Scientist: The target is a DUF3006 family protein from Natronomonas, possibly just one domain of it: MTLLSGSAVAADAGDTAVVDQVGEEYALIFVEEGGQQEGRLVETTELPEEGRHANAVLREVDGEWTYDEAETERRYEAAQSRFDELSEDL

The binder is a nanobody, and it starts as: QVQLVESGGGLVQAGDSLRLSCAASGRSMSRYIMGWFRQAPGKERERVASINMTGDKTDYADSVKGRFTISRDNAKRTLYLQMNTLKPEDTAVYYCAAADIFLNPYWGQGTQVTVSS

The predicted pose of the binder on its target:
Amino acid sequence: MTLLSGSAVAADAGDTAVVDQVGEEYALIFVEEGGQQEGRLVETTELPEEGRHANAVLREVDGEWTYDEAETERRYEAAQSRFDELSEDL
Amino acid sequence: QVQLVESGGGLVQAGDSLRLSCAASGRSMSRYIMGWFRQAPGKERERVASINMTGDKTDYADSVKGRFTISRDNAKRTLYLQMNTLKPEDTAVYYCAAADIFLNPYWGQGTQVTVSS
């Protein structure tokens, strides 16, 4: 049962969240579940330092939020591409 | 989640300058890629300029490069379009737009810009 190392096992099925605002003491994040988003206020120090900015994508691993840089960059690129195509949808 | 209201349009002469503003309310503006689109009568809406969440990356349609400047002030919740050396071809309704990382687009109602020769 060595595959439980690295916290990628389905039993941890950790949530994904996107940072909305970061204050001095508290940050507002939006936790994603089944295509829905739920706002949650957390202490800023509970966030990884690299993820203390708007639009940072966080993954929950063993009860802690970790910064997912690759997914953050991927979502930014998708949003930019969608934005560039808005005129085609009209 | 975000509401956008454009202002600053009007009637000007070719060669004039005009600055458009877009006021954002609701959620923080810093989470959105933002930009300006325009639509002239009988034409498809086209992208004029875009600016990323932090303001350090911008892009422009070829037809406006060197004449228009997009900027944002997240603290004042305002997006701007400085339009210099206006031409009759710039006549259109100008729309403020925003898109978040969840790919939801938001649009303002538009402001008319008319450039006479």

Where do they meet?

Colleague: Numbering each chain sequentially, the site centers on a helical stretch of the target from R75 to S87. Binder I33, F37, S50, A97 and A99 surround target F83, while binder P105 and W107 lie against target L86. On the target's strands, D20 forms salt bridges with binder R27 and R31, and V18 meets binder F102. All structures and binding effects here come from computation, and none is a measurement.

Scientist: Take the binder edit A97G, in CDR3. The alanine rests against target F83. What happens without its methyl group?

Colleague: That gives a predicted loss. The mutant has no reliable pose, but removing the methyl probably leaves a gap beside the ring and loosens the backbone.

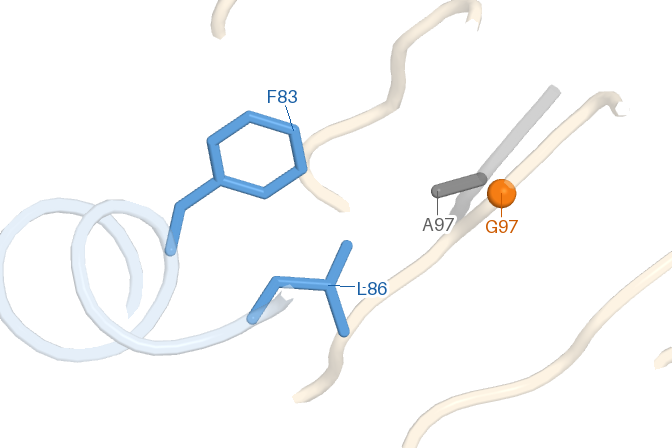
Binder A97G near target F83 and L86, with the old side chain in gray, the new one in orange and target residues in blue. Only one of the repeated predictions is pictured each time, with dashes for its possible hydrogen bonds; a bond that most other predictions lack is treated as absent in the text.

Scientist: What about N52L in CDR2? The asparagine has no consistent contact with the target.

Colleague: It is a predicted loss against the starting design. The mutant's placement is uncertain, and the contacts don't explain the result.

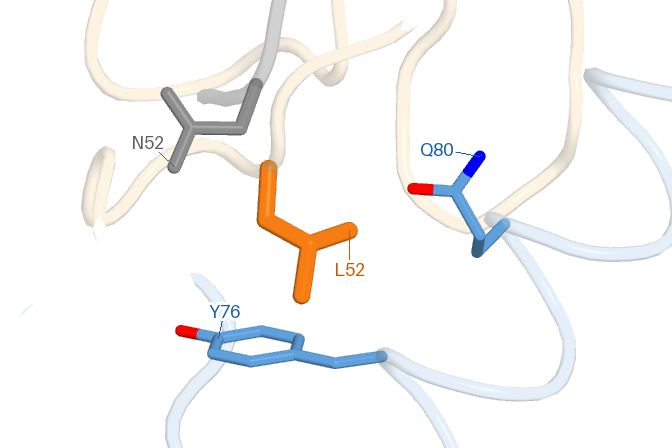
Binder N52L with target Y76 and Q80.

Scientist: Binder S50, also in CDR2, touches target F83. How does S50D fare?

Colleague: The prediction is a loss. No trustworthy structure emerges, but a likely cost is stripping water from a charged carboxylate to place it beside a nonpolar ring.

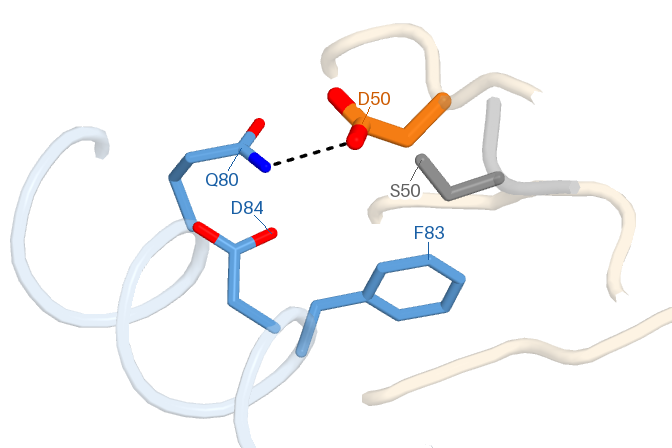
Binder S50D with target Q80, F83 and D84.

Scientist: And I101Q? That CDR3 isoleucine lies against target N55 and R75.

Colleague: This mutant shows a predicted loss, with its new contacts unresolved. Even polar target residues offer carbon surfaces, and a branched hydrocarbon may cover them better than a flexible amide.

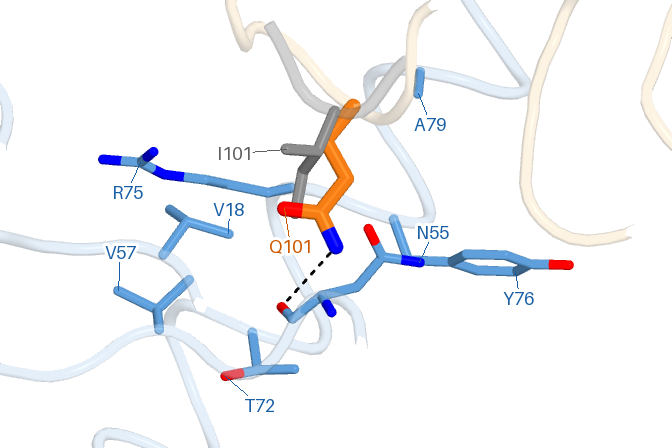
Binder I101Q amid target residues including V18, N55, R75 and Y76.

Scientist: Next door, binder D100 only grazes target A79. What does D100N do?

Colleague: It brings a predicted loss. The pose is uncertain, and so faint a contact explains little. Since asparagine keeps roughly the same shape, the aspartate's charge or hydrogen bonding may matter, perhaps in shaping CDR3.

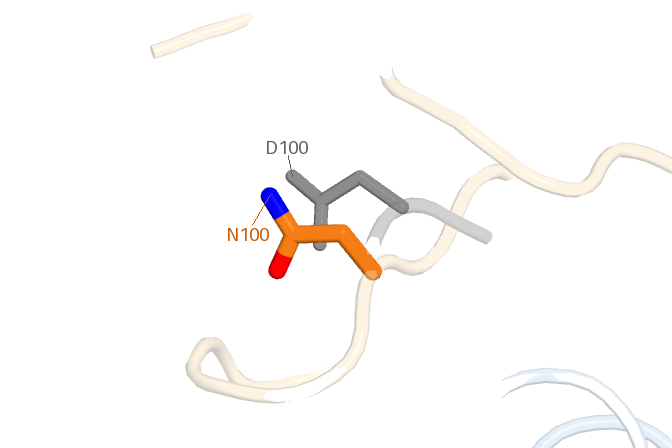
Binder D100N, with no target residue close enough to be drawn.

Scientist: Back at binder N52, which lacks a steady target partner, what about N52S?

Colleague: The prediction is essentially unchanged, so asparagine stays. There is no dependable pose, though the position seems to accept a small polar residue more readily than leucine.

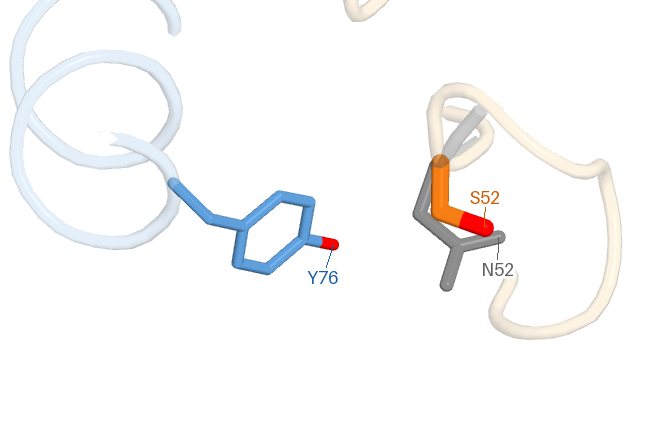
Binder N52S with target Y76.

Scientist: Binder G35 in CDR1 just brushes target F83. How does G35Y compare?

Colleague: It comes out as a predicted loss. The mutant can't be placed with confidence, but tyrosine may occupy space that the target's ring needs.

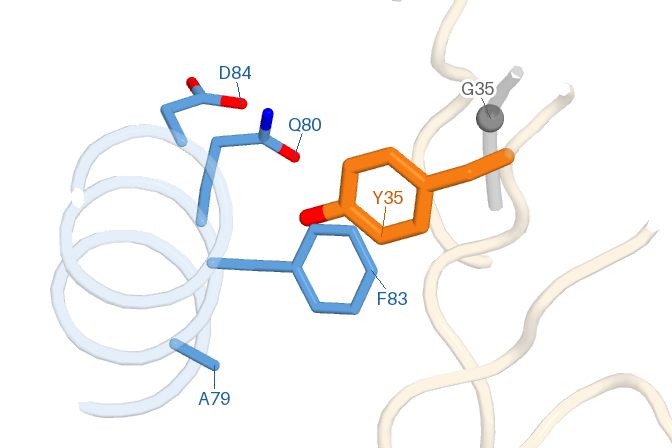
Binder G35Y with target A79, Q80, F83 and D84.

Scientist: In CDR3, L103 sits against target A78, A79 and R82. What comes of L103E?

Colleague: Neither a gain nor a loss is predicted, and leucine is retained. The new contacts are unknown. Attraction to target R82 could offset poorer nonpolar packing, but that is conjecture.

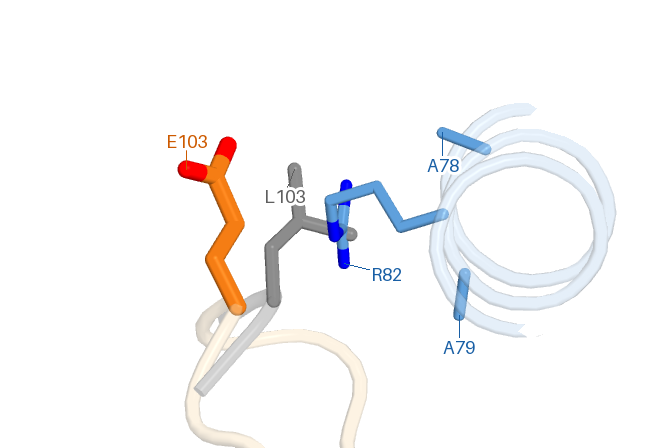
Binder L103E with target A78, A79 and R82.

Scientist: Returning to binder A97 and its contact with target F83, what does A97F give?

Colleague: A predicted loss, without a reliable pose. Glycine and phenylalanine both fall short of alanine, which suggests a space that suits a methyl group but can't hold a ring.

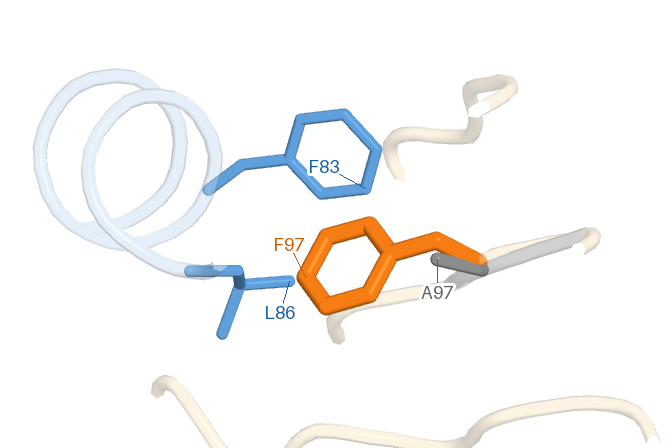
Binder A97F laid onto the earlier design's pose, with target F83 and L86.

Scientist: And D100F, replacing the aspartate that skims target A79?

Colleague: A loss is predicted here too, and the geometry is unresolved. Both replacements remove the carboxylate, so it may have a role that the target contacts don't reveal.

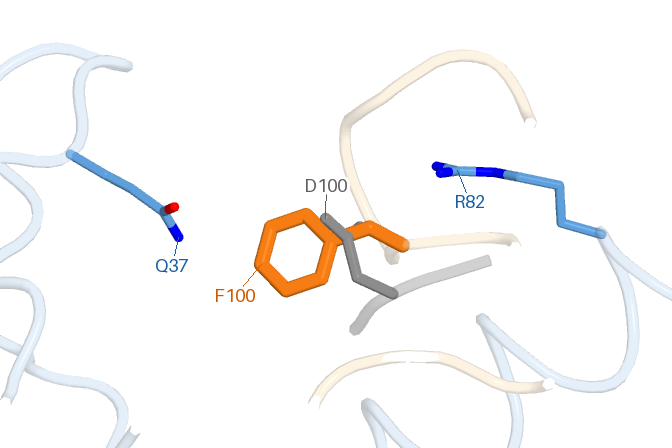
Binder D100F with target Q37 and R82.

Scientist: Binder A99 in CDR3 also leans on target F83. What happens with A99V?

Colleague: That is a large predicted gain, and this mutant replaces the starting sequence as the working design. V99 keeps target F83 and reaches A79, R82 and L86 as well, while binder R47 now meets target F83. Those target residues line one face of the helix over successive turns. Valine's compact branch probably fills spare room along that face without crowding it.

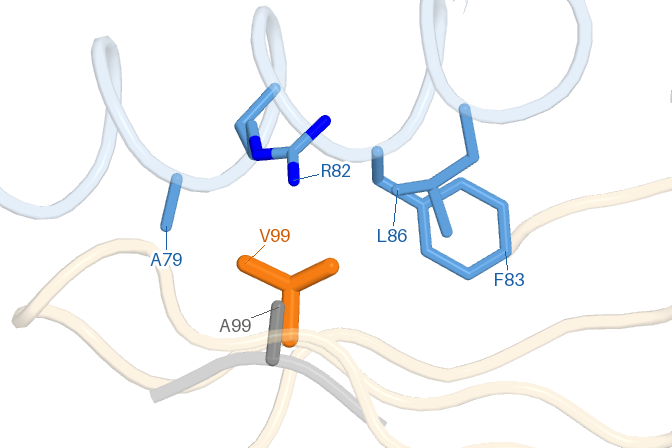
Binder A99V with target A79, R82, F83 and L86.

Scientist: In that design, binder F102 contacts target V18 and Q37. What about F102Y?

Colleague: It yields a predicted gain and joins A99V in the working design. Y102 hydrogen-bonds to target E32 and lies against E32 and Q37, though it no longer rests on V18. The hydroxyl likely suits this polar patch by giving the carboxylate a donor while the ring still provides packing.

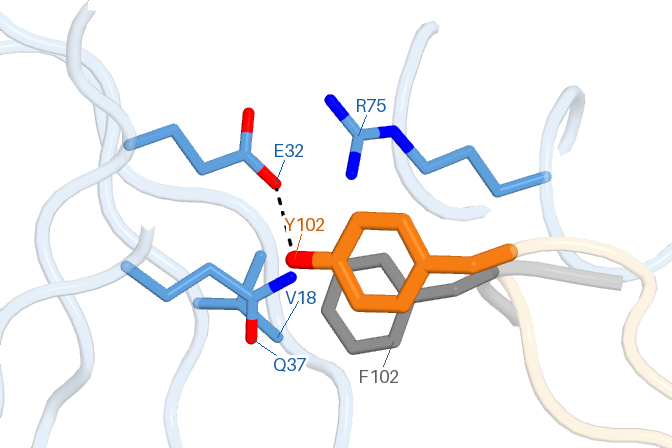
Binder F102Y with target V18, E32, Q37 and R75.

Scientist: Binder M53 in CDR2 rests on target Y76. How does M53F do?

Colleague: It is predicted to be about level with the working design, so methionine stays. F53 keeps target Y76 and adds N55. Either hydrophobic side chain seems adequate, and an extra contact need not bring an advantage.

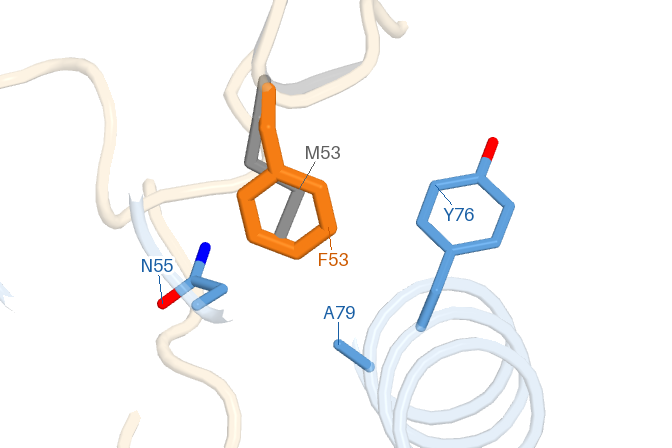
Binder M53F with target N55, Y76 and A79.

Scientist: Binder I101 now touches target V18, N55, R75 and Y76. What is the effect of I101K?

Colleague: A large predicted loss. K101 keeps target V18 and forms a salt bridge with E32, but gives up N55, R75 and Y76. Elsewhere, binder R27 loses its salt bridge to target D20, binder R31 its backbone hydrogen bond to target N55, and binder Y102 its packing against target E32. Binder I33 and N52 do pick up target Y76. Taken with I101Q, this suggests that nonpolar packing here helps seat the loops, and that a new charge pair can't replace it.

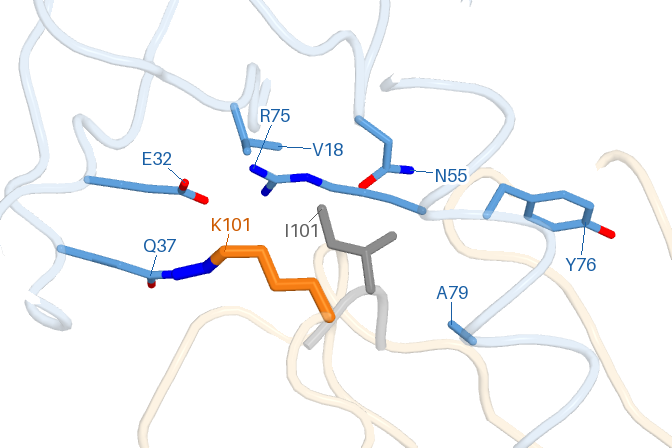
Binder I101K amid target residues including V18, E32, N55, R75 and Y76.

Scientist: Further along CDR3, P105 lies against target L86. And P105G?

Colleague: The prediction hardly moves, and proline is kept. G105 only grazes target R82 and L86, but binder R45 and W107 now touch target S87, with R45 also making a backbone hydrogen bond to it. Those contacts may compensate for the missing ring.

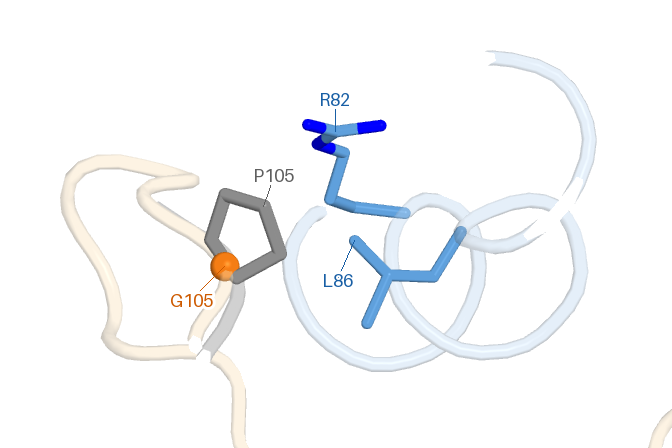
Binder P105G with target R82 and L86.

Scientist: What about G35M, where the glycine still lightly touches target F83?

Colleague: The predicted loss is large. No dependable pose is available, but even a flexible side chain may be too bulky here, as tyrosine seems to be.

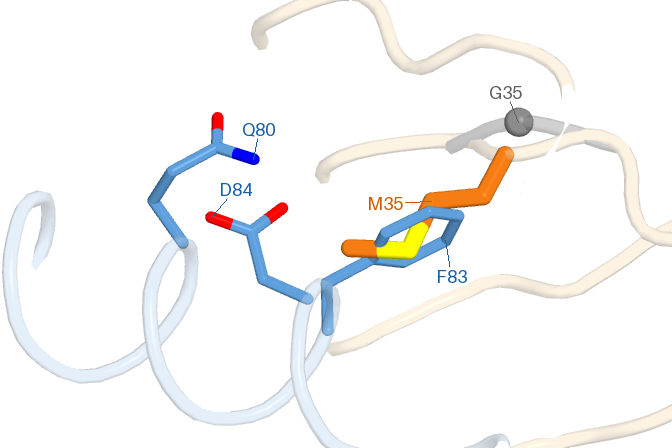
Binder G35M laid onto the earlier design's pose, with target Q80, F83 and D84.

Scientist: And G35P, at that same glancing contact with target F83?

Colleague: It too gives a large predicted loss, with uncertain geometry. Proline adds bulk and removes a backbone hydrogen-bond donor, which could disturb the nanobody's strand. With tyrosine, methionine and proline all losing, glycine may be preserving both the space and the local fold.

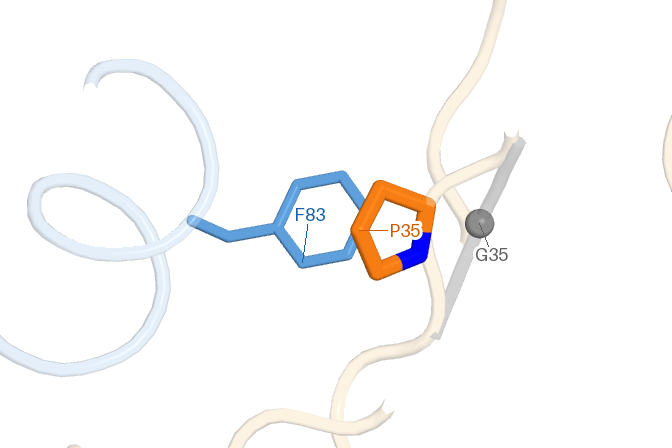
Binder G35P laid onto the earlier design's pose, with target F83.

Scientist: Binder S28 in CDR1 makes no lasting target contact. What does S28P do?

Colleague: It produces a predicted gain and is carried forward. P28 settles against target D20 and Q21. Binder S30 adds a backbone hydrogen bond to target N55, while binder R31 gains a hydrogen bond to that same residue and packing against target D20. Proline restricts the backbone, so it may hold CDR1 in a shape that fits these strands.

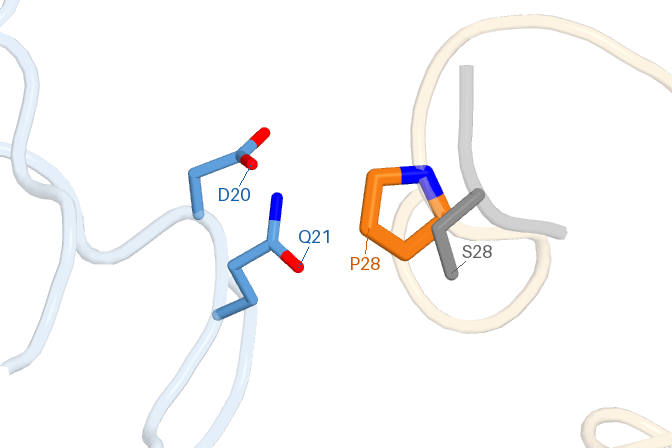
Binder S28P with target D20 and Q21.

Scientist: Which design comes out best overall?

Colleague: The one combining S28P, A99V and F102Y. It shows a large predicted gain over the start, and its interface is modelled with confidence. Its sequence is: QVQLVESGGGLVQAGDSLRLSCAASGRPMSRYIMGWFRQAPGKERERVASINMTGDKTDYADSVKGRFTISRDNAKRTLYLQMNTLKPEDTAVYYCAAVDIYLNPYWGQGTQVTVSS

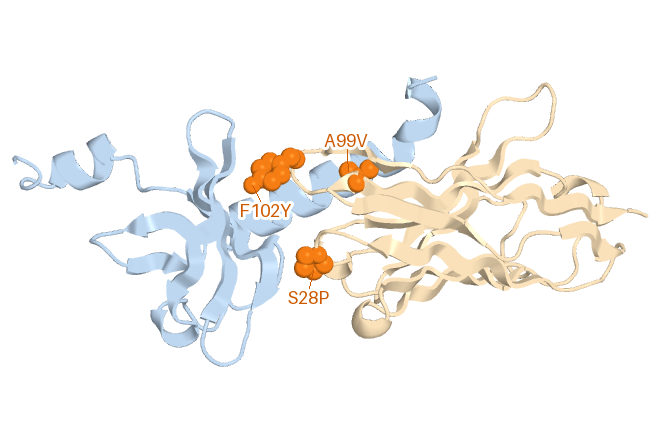
The whole final complex, with the target in pale blue, the binder in pale orange and the side chains that differ from the start as orange spheres.

Scientist: So what does this target want from a binder?

Colleague: The predictions favor a closely fitted, mostly nonpolar surface around target F83 and L86. Binder I33, F37, S50, A97, V99, P105 and W107 supply it, along with R47, which also forms a salt bridge with target D84. Size matters in this part of the binder: the preferred residues are glycine at 35, alanine at 97 and the small, branched valine at 99.

Toward the target's strands, they favor a branched hydrophobic residue at binder 101 and an aromatic hydrogen-bond donor at 102, facing target E32. In CDR1, they favor proline at 28, with R27 and R31 pairing with target D20, and S30 and R31 hydrogen-bonding to target N55.

There is some latitude in the binder, since N52S, M53F, L103E and P105G each leave predicted binding about the same. The predictions argue against bulk or proline at 35, glycine or a large ring at 97, a negative charge at 50, leucine at 52, replacing D100, and a polar or charged side chain at 101, even one that makes a salt bridge.